# Reshaping a nanobody against a Salmonella DUF6966 protein

The target, a DUF6966 domain-containing protein from Salmonella enterica: MKEKIRSTINDIIIVLQDNNERYWGNIFKEYLILLDGDYEQCIYNMKTLYGGMGSFNDLVLHKAGIPDKDENNKLDLLRHELYGLLK

The starting nanobody (VHH): QVQLVETGGGSVQAGDSLTLSCAASERISTFFIIGWYRQVPGKEREPVAALLILSGIPNYADSVEGRFTISRDNAKNTMYLRMSSLKPEDTAVYYCAASYGAAPGLGYDYWGQGTQVTVSS

In silico complex, binder last:
């Protein structure tokens, strides 16, 4: 379970970096550190990624000011996968 | 109940430096992220700087990068914003903020009451 979560977070970081999302990329790097230091705290804190306006779940990736269909499809799959792993 | 109290605001001239402090009632090391925001009257509060506690990675608004530095002193339960090469457009009320989780936009859990910084040309 922990290793699946780590792998999914790493894949999310790659997508975020490829789309110039420096803030969210650094947030997920912070969660990687917390995952190793305090697994249960990490899982609890990551649930806020899916709550409310402006959360990670609301993030839309853009290219030249226009939402990028392929990159958002990649992100959607990964954040749905992560959501299932945080149970 | 986390209390955050800003100090160090004031009036300075363009080109001057100023350091803001924010004292916390809880240990800074227990937060996920800390930050500084600012607000010009009639405008929305905007991010200035943020610091991820475990990694120590800072994030700065483009308008202040290279001029401002966020830091903390865990022993004193205090975070700082060191501002150099101040410009009149840096004039605002500055707020410190902290959260136990990701804090997109204005989603921080705790806020200070603000301190005024005024930069004259």

The site was mostly helical, spanning target residues R22 to L34 and Q41 to L49, with G54 and S55 in a loop. The binder's CDR2 gathered around target E30, while CDR1 and CDR3 met target I27 and Y31. Residues are numbered sequentially along each chain, not by an antibody scheme.

All structures and outcomes here were computed, and none was confirmed by experiment. Each candidate was made from, and compared with, the best design so far, called the template.

## L52R and L54I

In CDR2, L52 lay against target N26 and E30, while L54 touched E30, I33 and L34 and hydrogen-bonded to E30 through its backbone. The pair was predicted to be very harmful. No reliable binding arrangement emerged, perhaps because a long charged chain or altered branching crowded the loop.

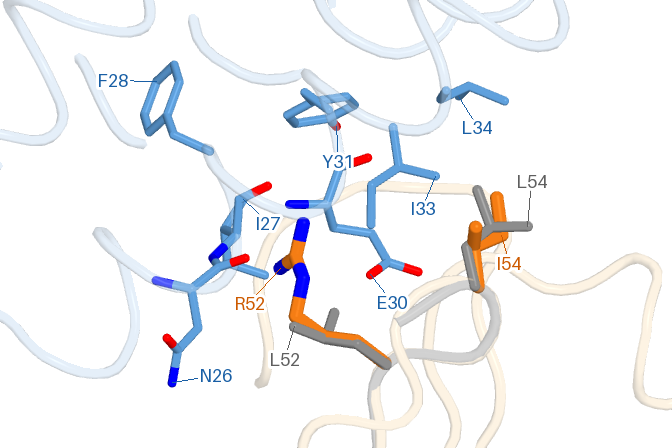
L52R and L54I on the template's pose near target N26, E30, I33 and L34, with old side chains gray, new ones orange and target residues blue. Here and below, any dashes link polar atoms that lie close in one sampled model; a bond that most other predictions lack is treated as absent in the text.

## I53R

Binder I53, also in CDR2, made a backbone hydrogen bond to target E30. Arginine brought a predicted loss. That bond survived, but binder A102 lost its bond to target Y31. The positive charge found no salt bridge with E30, so it apparently earned nothing in return.

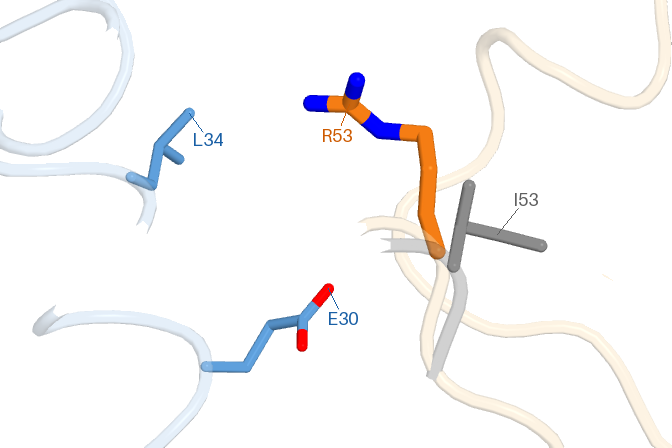
I53R beside target E30 and L34.

## I33M and Y108W

Binder I33 in CDR1 only grazed target Y23 and I27, and Y108 in CDR3 had no lasting contact. This candidate was predicted to be helpful and became the template. M33 settled against Y23 and binder P104 gained contact with target S55, while W108 still had no steady partner. Methionine's flexible reach may explain the gain, though neither change was tested alone.

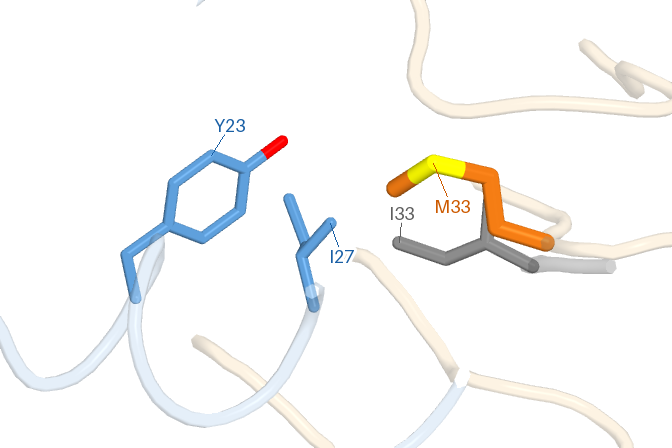
I33M with target Y23 and I27.

## S55N and N59Q

The binder's S55 hydrogen-bonded to target E30 through both backbone and side chain, and N59 rested on target Y23. Lengthening both gave a large predicted loss. The complex could not be modelled with confidence; possibly asparagine could not reproduce serine's short link to the carboxylate.

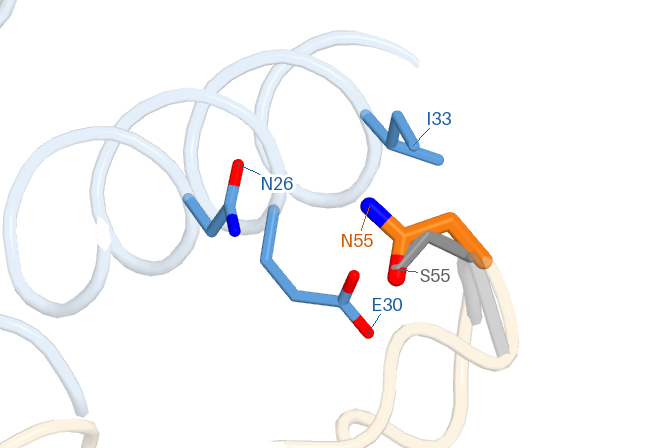
S55N on the template's pose, near target N26, E30 and I33.

## S55R and P104W

This candidate replaced the same E30-bonded serine, along with CDR3's P104, which lay against target G54 and S55. It was predicted to be strongly harmful, and its placement was uncertain. Losing the serine hydroxyl was a plausible cause, but tryptophan's bulk could also have contributed.

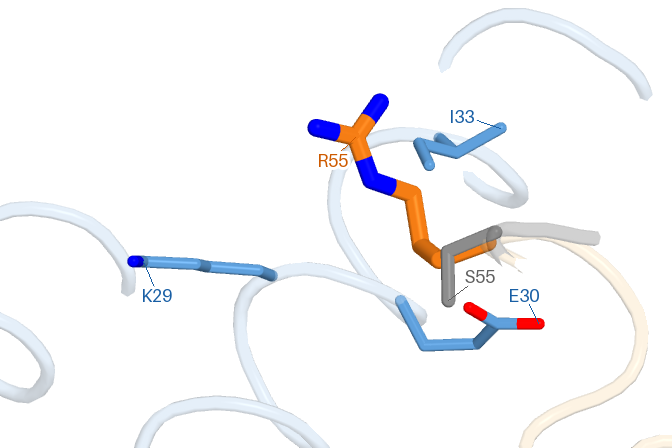
S55R on the template's pose, near target K29, E30 and I33.

## F32L and A102F

In CDR1, F32 covered target I27, E30 and Y31. In CDR3, A102 nestled against target W24, I27 and Y31, with backbone bonds to Y31 and T48. The predicted loss was large, leaving no dependable complex. One change removed a broad ring, and the other put a ring where there was probably little room.

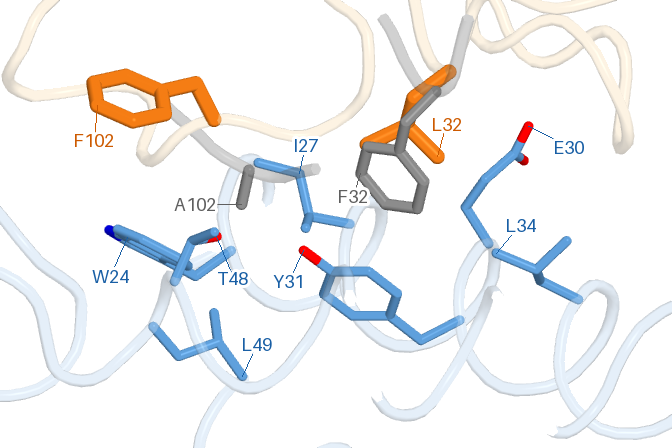
F32L and A102F among target W24, I27, E30, Y31 and T48.

## P104F

Binder P104, next to target G54 and S55, was now changed alone. The result was a predicted gain, and phenylalanine was carried forward. F104 lay against target Y23 and W24, and binder A103 gained a backbone bond to Y23, although A102 lost its bond to T48. Aromatic packing likely outweighed that cost, and removing proline may have let the backbone adjust.

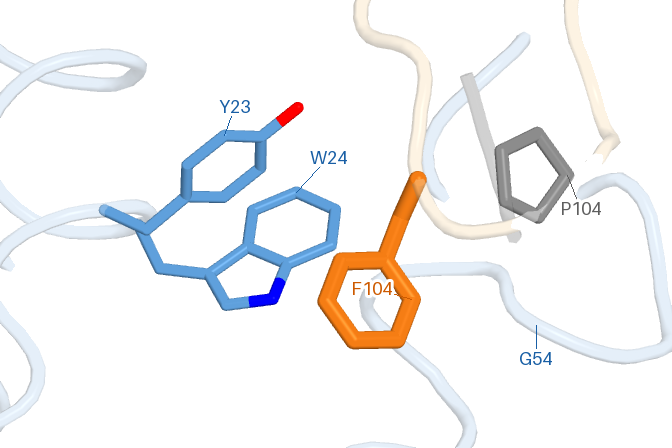
P104F near target Y23, W24 and G54, with the old binder laid onto the new pose.

## L54H and W108L

Binder L54 bonded to target E30 and leaned on E30, I33 and L34, whereas W108 merely brushed target Y23. Together the changes were predicted to be very harmful. H54 kept E30 and L34 but let go of I33, and L108 reached target T48. Among other shifts, binder A102 traded I27 and Y31 for backbone bonds to Y23 and T48. Polar histidine may have suited the hydrophobic patch poorly, or the CDR3 rearrangement may have been costly.

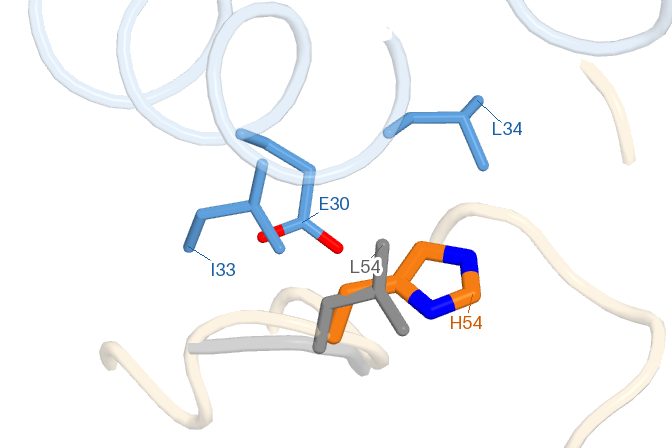
L54H with target E30, I33 and L34.

## L52I and I57P

Within CDR2, L52 touched target N26, I27 and E30, and I57 touched N26. A large predicted loss followed, with no trustworthy docking. Isoleucine branches close to the backbone and proline restricts it, so either could have distorted the loop holding E30.

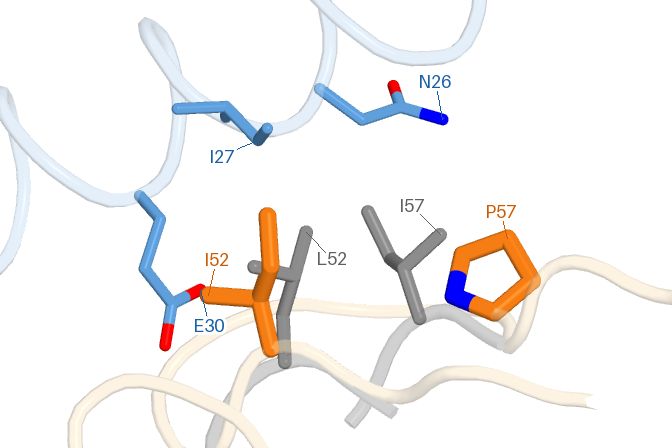
L52I and I57P on the template's pose, near target N26, I27 and E30.

## Y100K

Binder Y100 in CDR3 held target N45 by a backbone hydrogen bond. Lysine was predicted to be highly harmful. The bond persisted, but the binder shifted, breaking its A102, A103 and F104 contacts with target Y31, Y23 and W24, respectively. The tyrosine ring may therefore have supported the shape of CDR3.

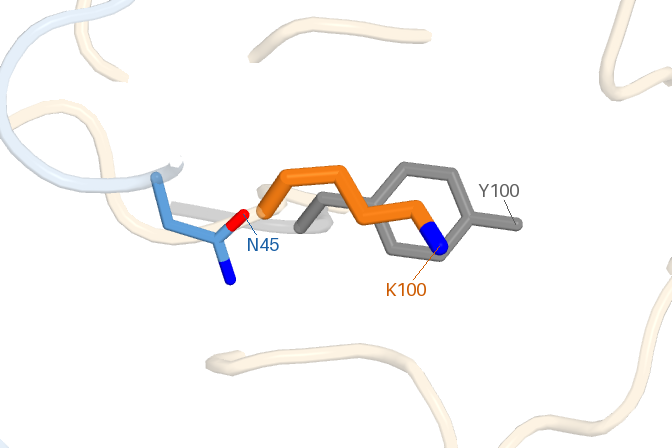
Y100K next to target N45.

## L52T and S55N

These changes replaced the binder leucine lying across target N26, I27 and E30 and the serine bonded to E30. The candidate showed a large predicted loss and could not be placed reliably. Threonine offers less hydrophobic surface, and asparagine again altered the hydrogen-bonding geometry; either might have loosened CDR2.

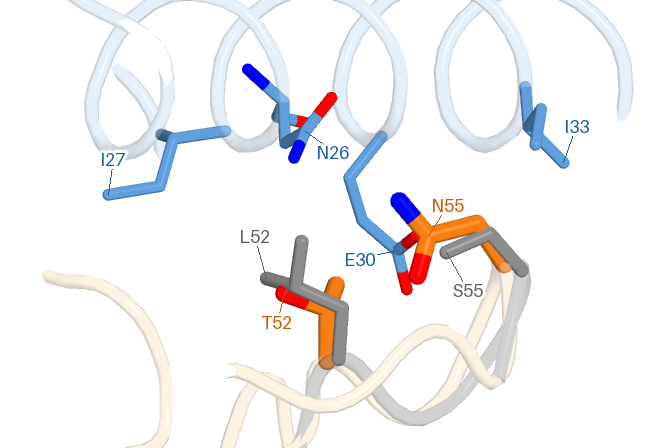
L52T and S55N on the template's pose, near target N26, I27, E30 and I33.

## Y100M and F104T

In the template's CDR3, Y100 bonded to target N45 and F104 sat against target Y23 and W24. Removing both rings was predicted to be very harmful. M100 only skimmed N45. T104 kept W24 and bonded to the backbone of target G54, but lost Y23. The new polar link seemingly could not repay what the rings had provided.

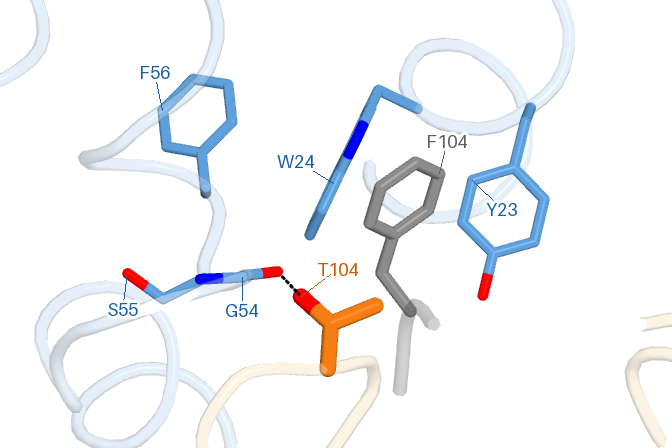
F104T with target Y23, W24, G54 and S55.

## F32W and I57Y

Binder F32 by now spanned target I27, E30, Y31 and L34, while I57 met target N26. Enlarging both produced a large predicted loss. No convincing complex formed in the model, suggesting that at least one position lacked space for a bigger side chain.

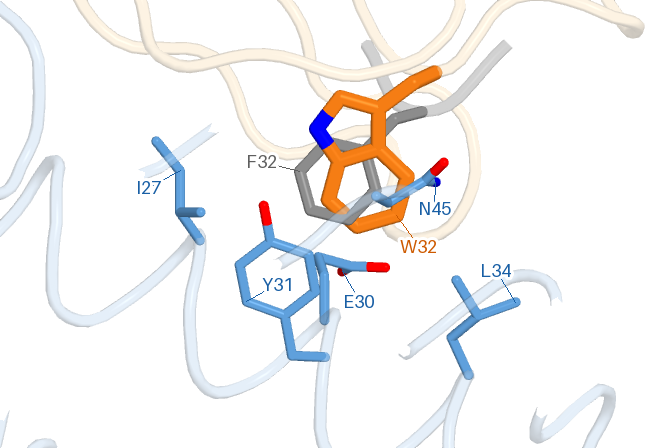
F32W among target I27, E30, Y31 and L34.

## A50P and N59P

At either end of CDR2, A50 lightly touched target Y23 and N59 rested against it. The two prolines were predicted to be severely harmful, and the binding mode was left unresolved. Proline lacks a backbone NH, so it may have disrupted the strands supporting the loop.

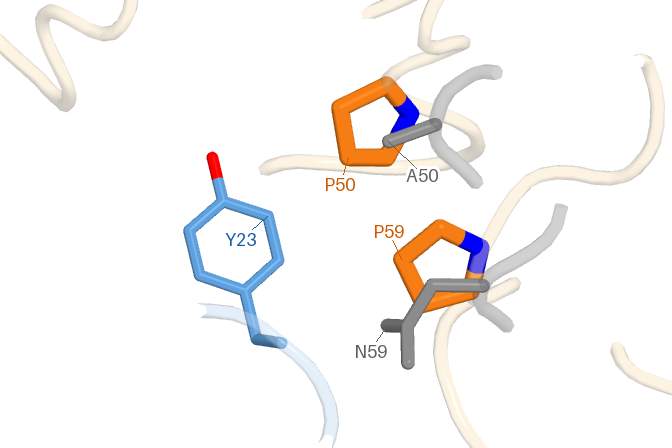
A50P and N59P beside target Y23.

## A102L

Binder A102 fitted against target W24, I27 and Y31, with a backbone bond to Y31. This single change caused a large predicted loss. The binder moved, L102 ended up against target Y44 and N45, and A103 lost its bond to Y23. Leucine probably did not fit alanine's niche, consistent with the earlier candidate carrying A102F.

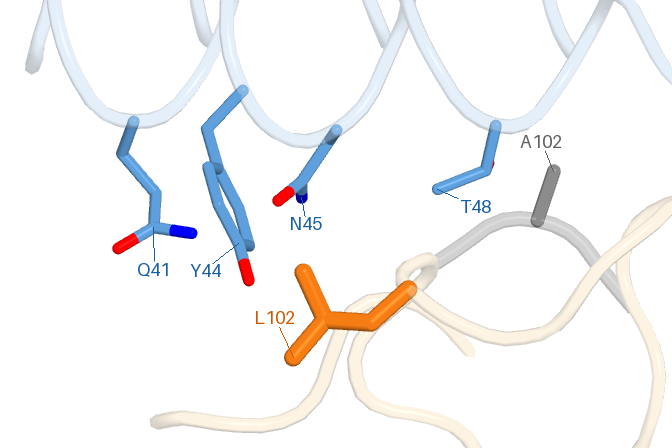
A102L near target Y44, N45 and T48, with the old binder laid onto the new pose.

## P58A and G101V

Binder P58 in CDR2 had no steady partner, and G101 in CDR3 hardly reached target Y31, N45 and T48. The pair was predicted to be helpful, giving a new template. V101 pressed against N45 and T48, while A58 stayed out of contact. Binder M33 regained target Y23 and N59 bonded to target N26, although A102 lost Y31. Valine may have filled a gap, but relaxing CDR2 could also have mattered.

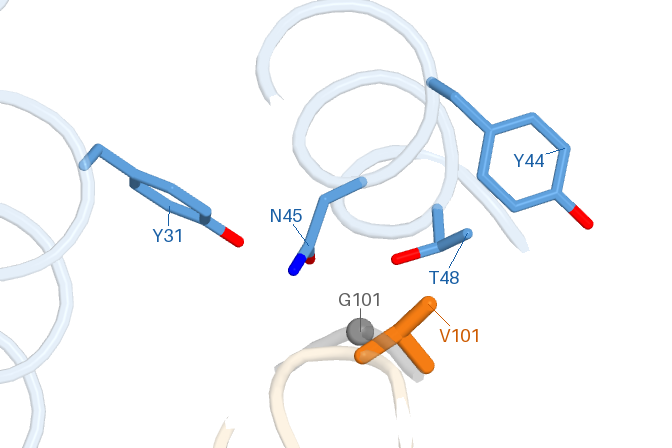
G101V with target Y31, Y44, N45 and T48.

## F32N and M33I

In CDR1, F32 lay across target I27, E30, Y31 and L34, and M33 touched target Y23. The predicted loss was large, with no well-defined complex. Since isoleucine at 33 had been tolerated in the starting design, replacing the ring with small, polar asparagine was the likelier cause.

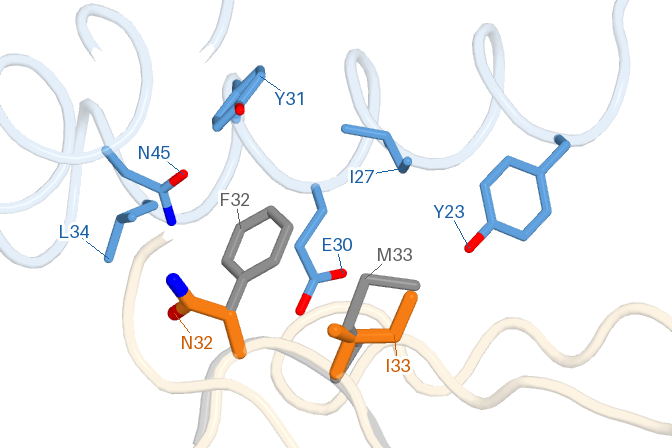
F32N and M33I on the template's pose, near target Y23, I27, E30, Y31 and L34.

## The resulting design

The best design overall came from the P58A and G101V candidate and also carried I33M, Y108W and P104F. It showed a large predicted gain over the start, with a confidently modelled interface.

Its sequence: QVQLVETGGGSVQAGDSLTLSCAASERISTFFMIGWYRQVPGKEREPVAALLILSGIANYADSVEGRFTISRDNAKNTMYLRMSSLKPEDTAVYYCAASYVAAFGLGWDYWGQGTQVTVSS

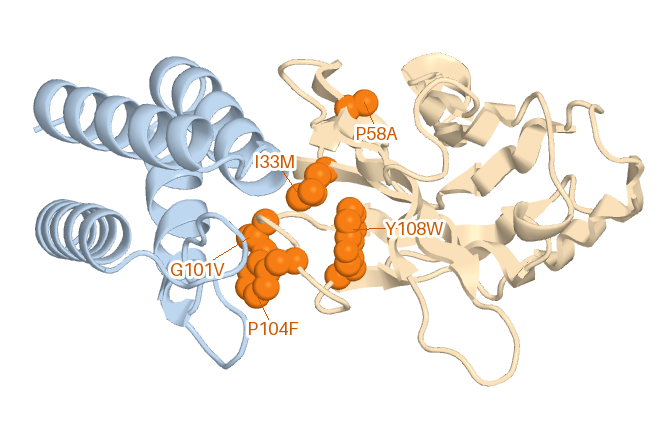
The whole final complex, with the target pale blue, the binder pale orange and side chains that differ from the start as orange spheres.

## What this target wants

The predictions favor a CDR2 that cradles target E30, using the backbones of binder residues 53 to 55 and a small hydroxyl at 55. Around it, they favor leucines at 52 and 54, I57 against target N26, and phenylalanine at 32 over target I27, Y31 and L34. Apart from I53, these residues were changed only in pairs, so their individual importance is inferred.

The predicted gains came with added nonpolar contact where the binder had touched lightly or incompletely: methionine at 33 against target Y23, valine at 101 against N45 and T48, and phenylalanine at 104 against W24. Only the last was tested alone.

The predictions also favor keeping binder position 102 small and retaining tyrosine at 100. They argue against long positive side chains at 53 or 100, new prolines in or beside CDR2, and disturbing the residues that already fit around target E30.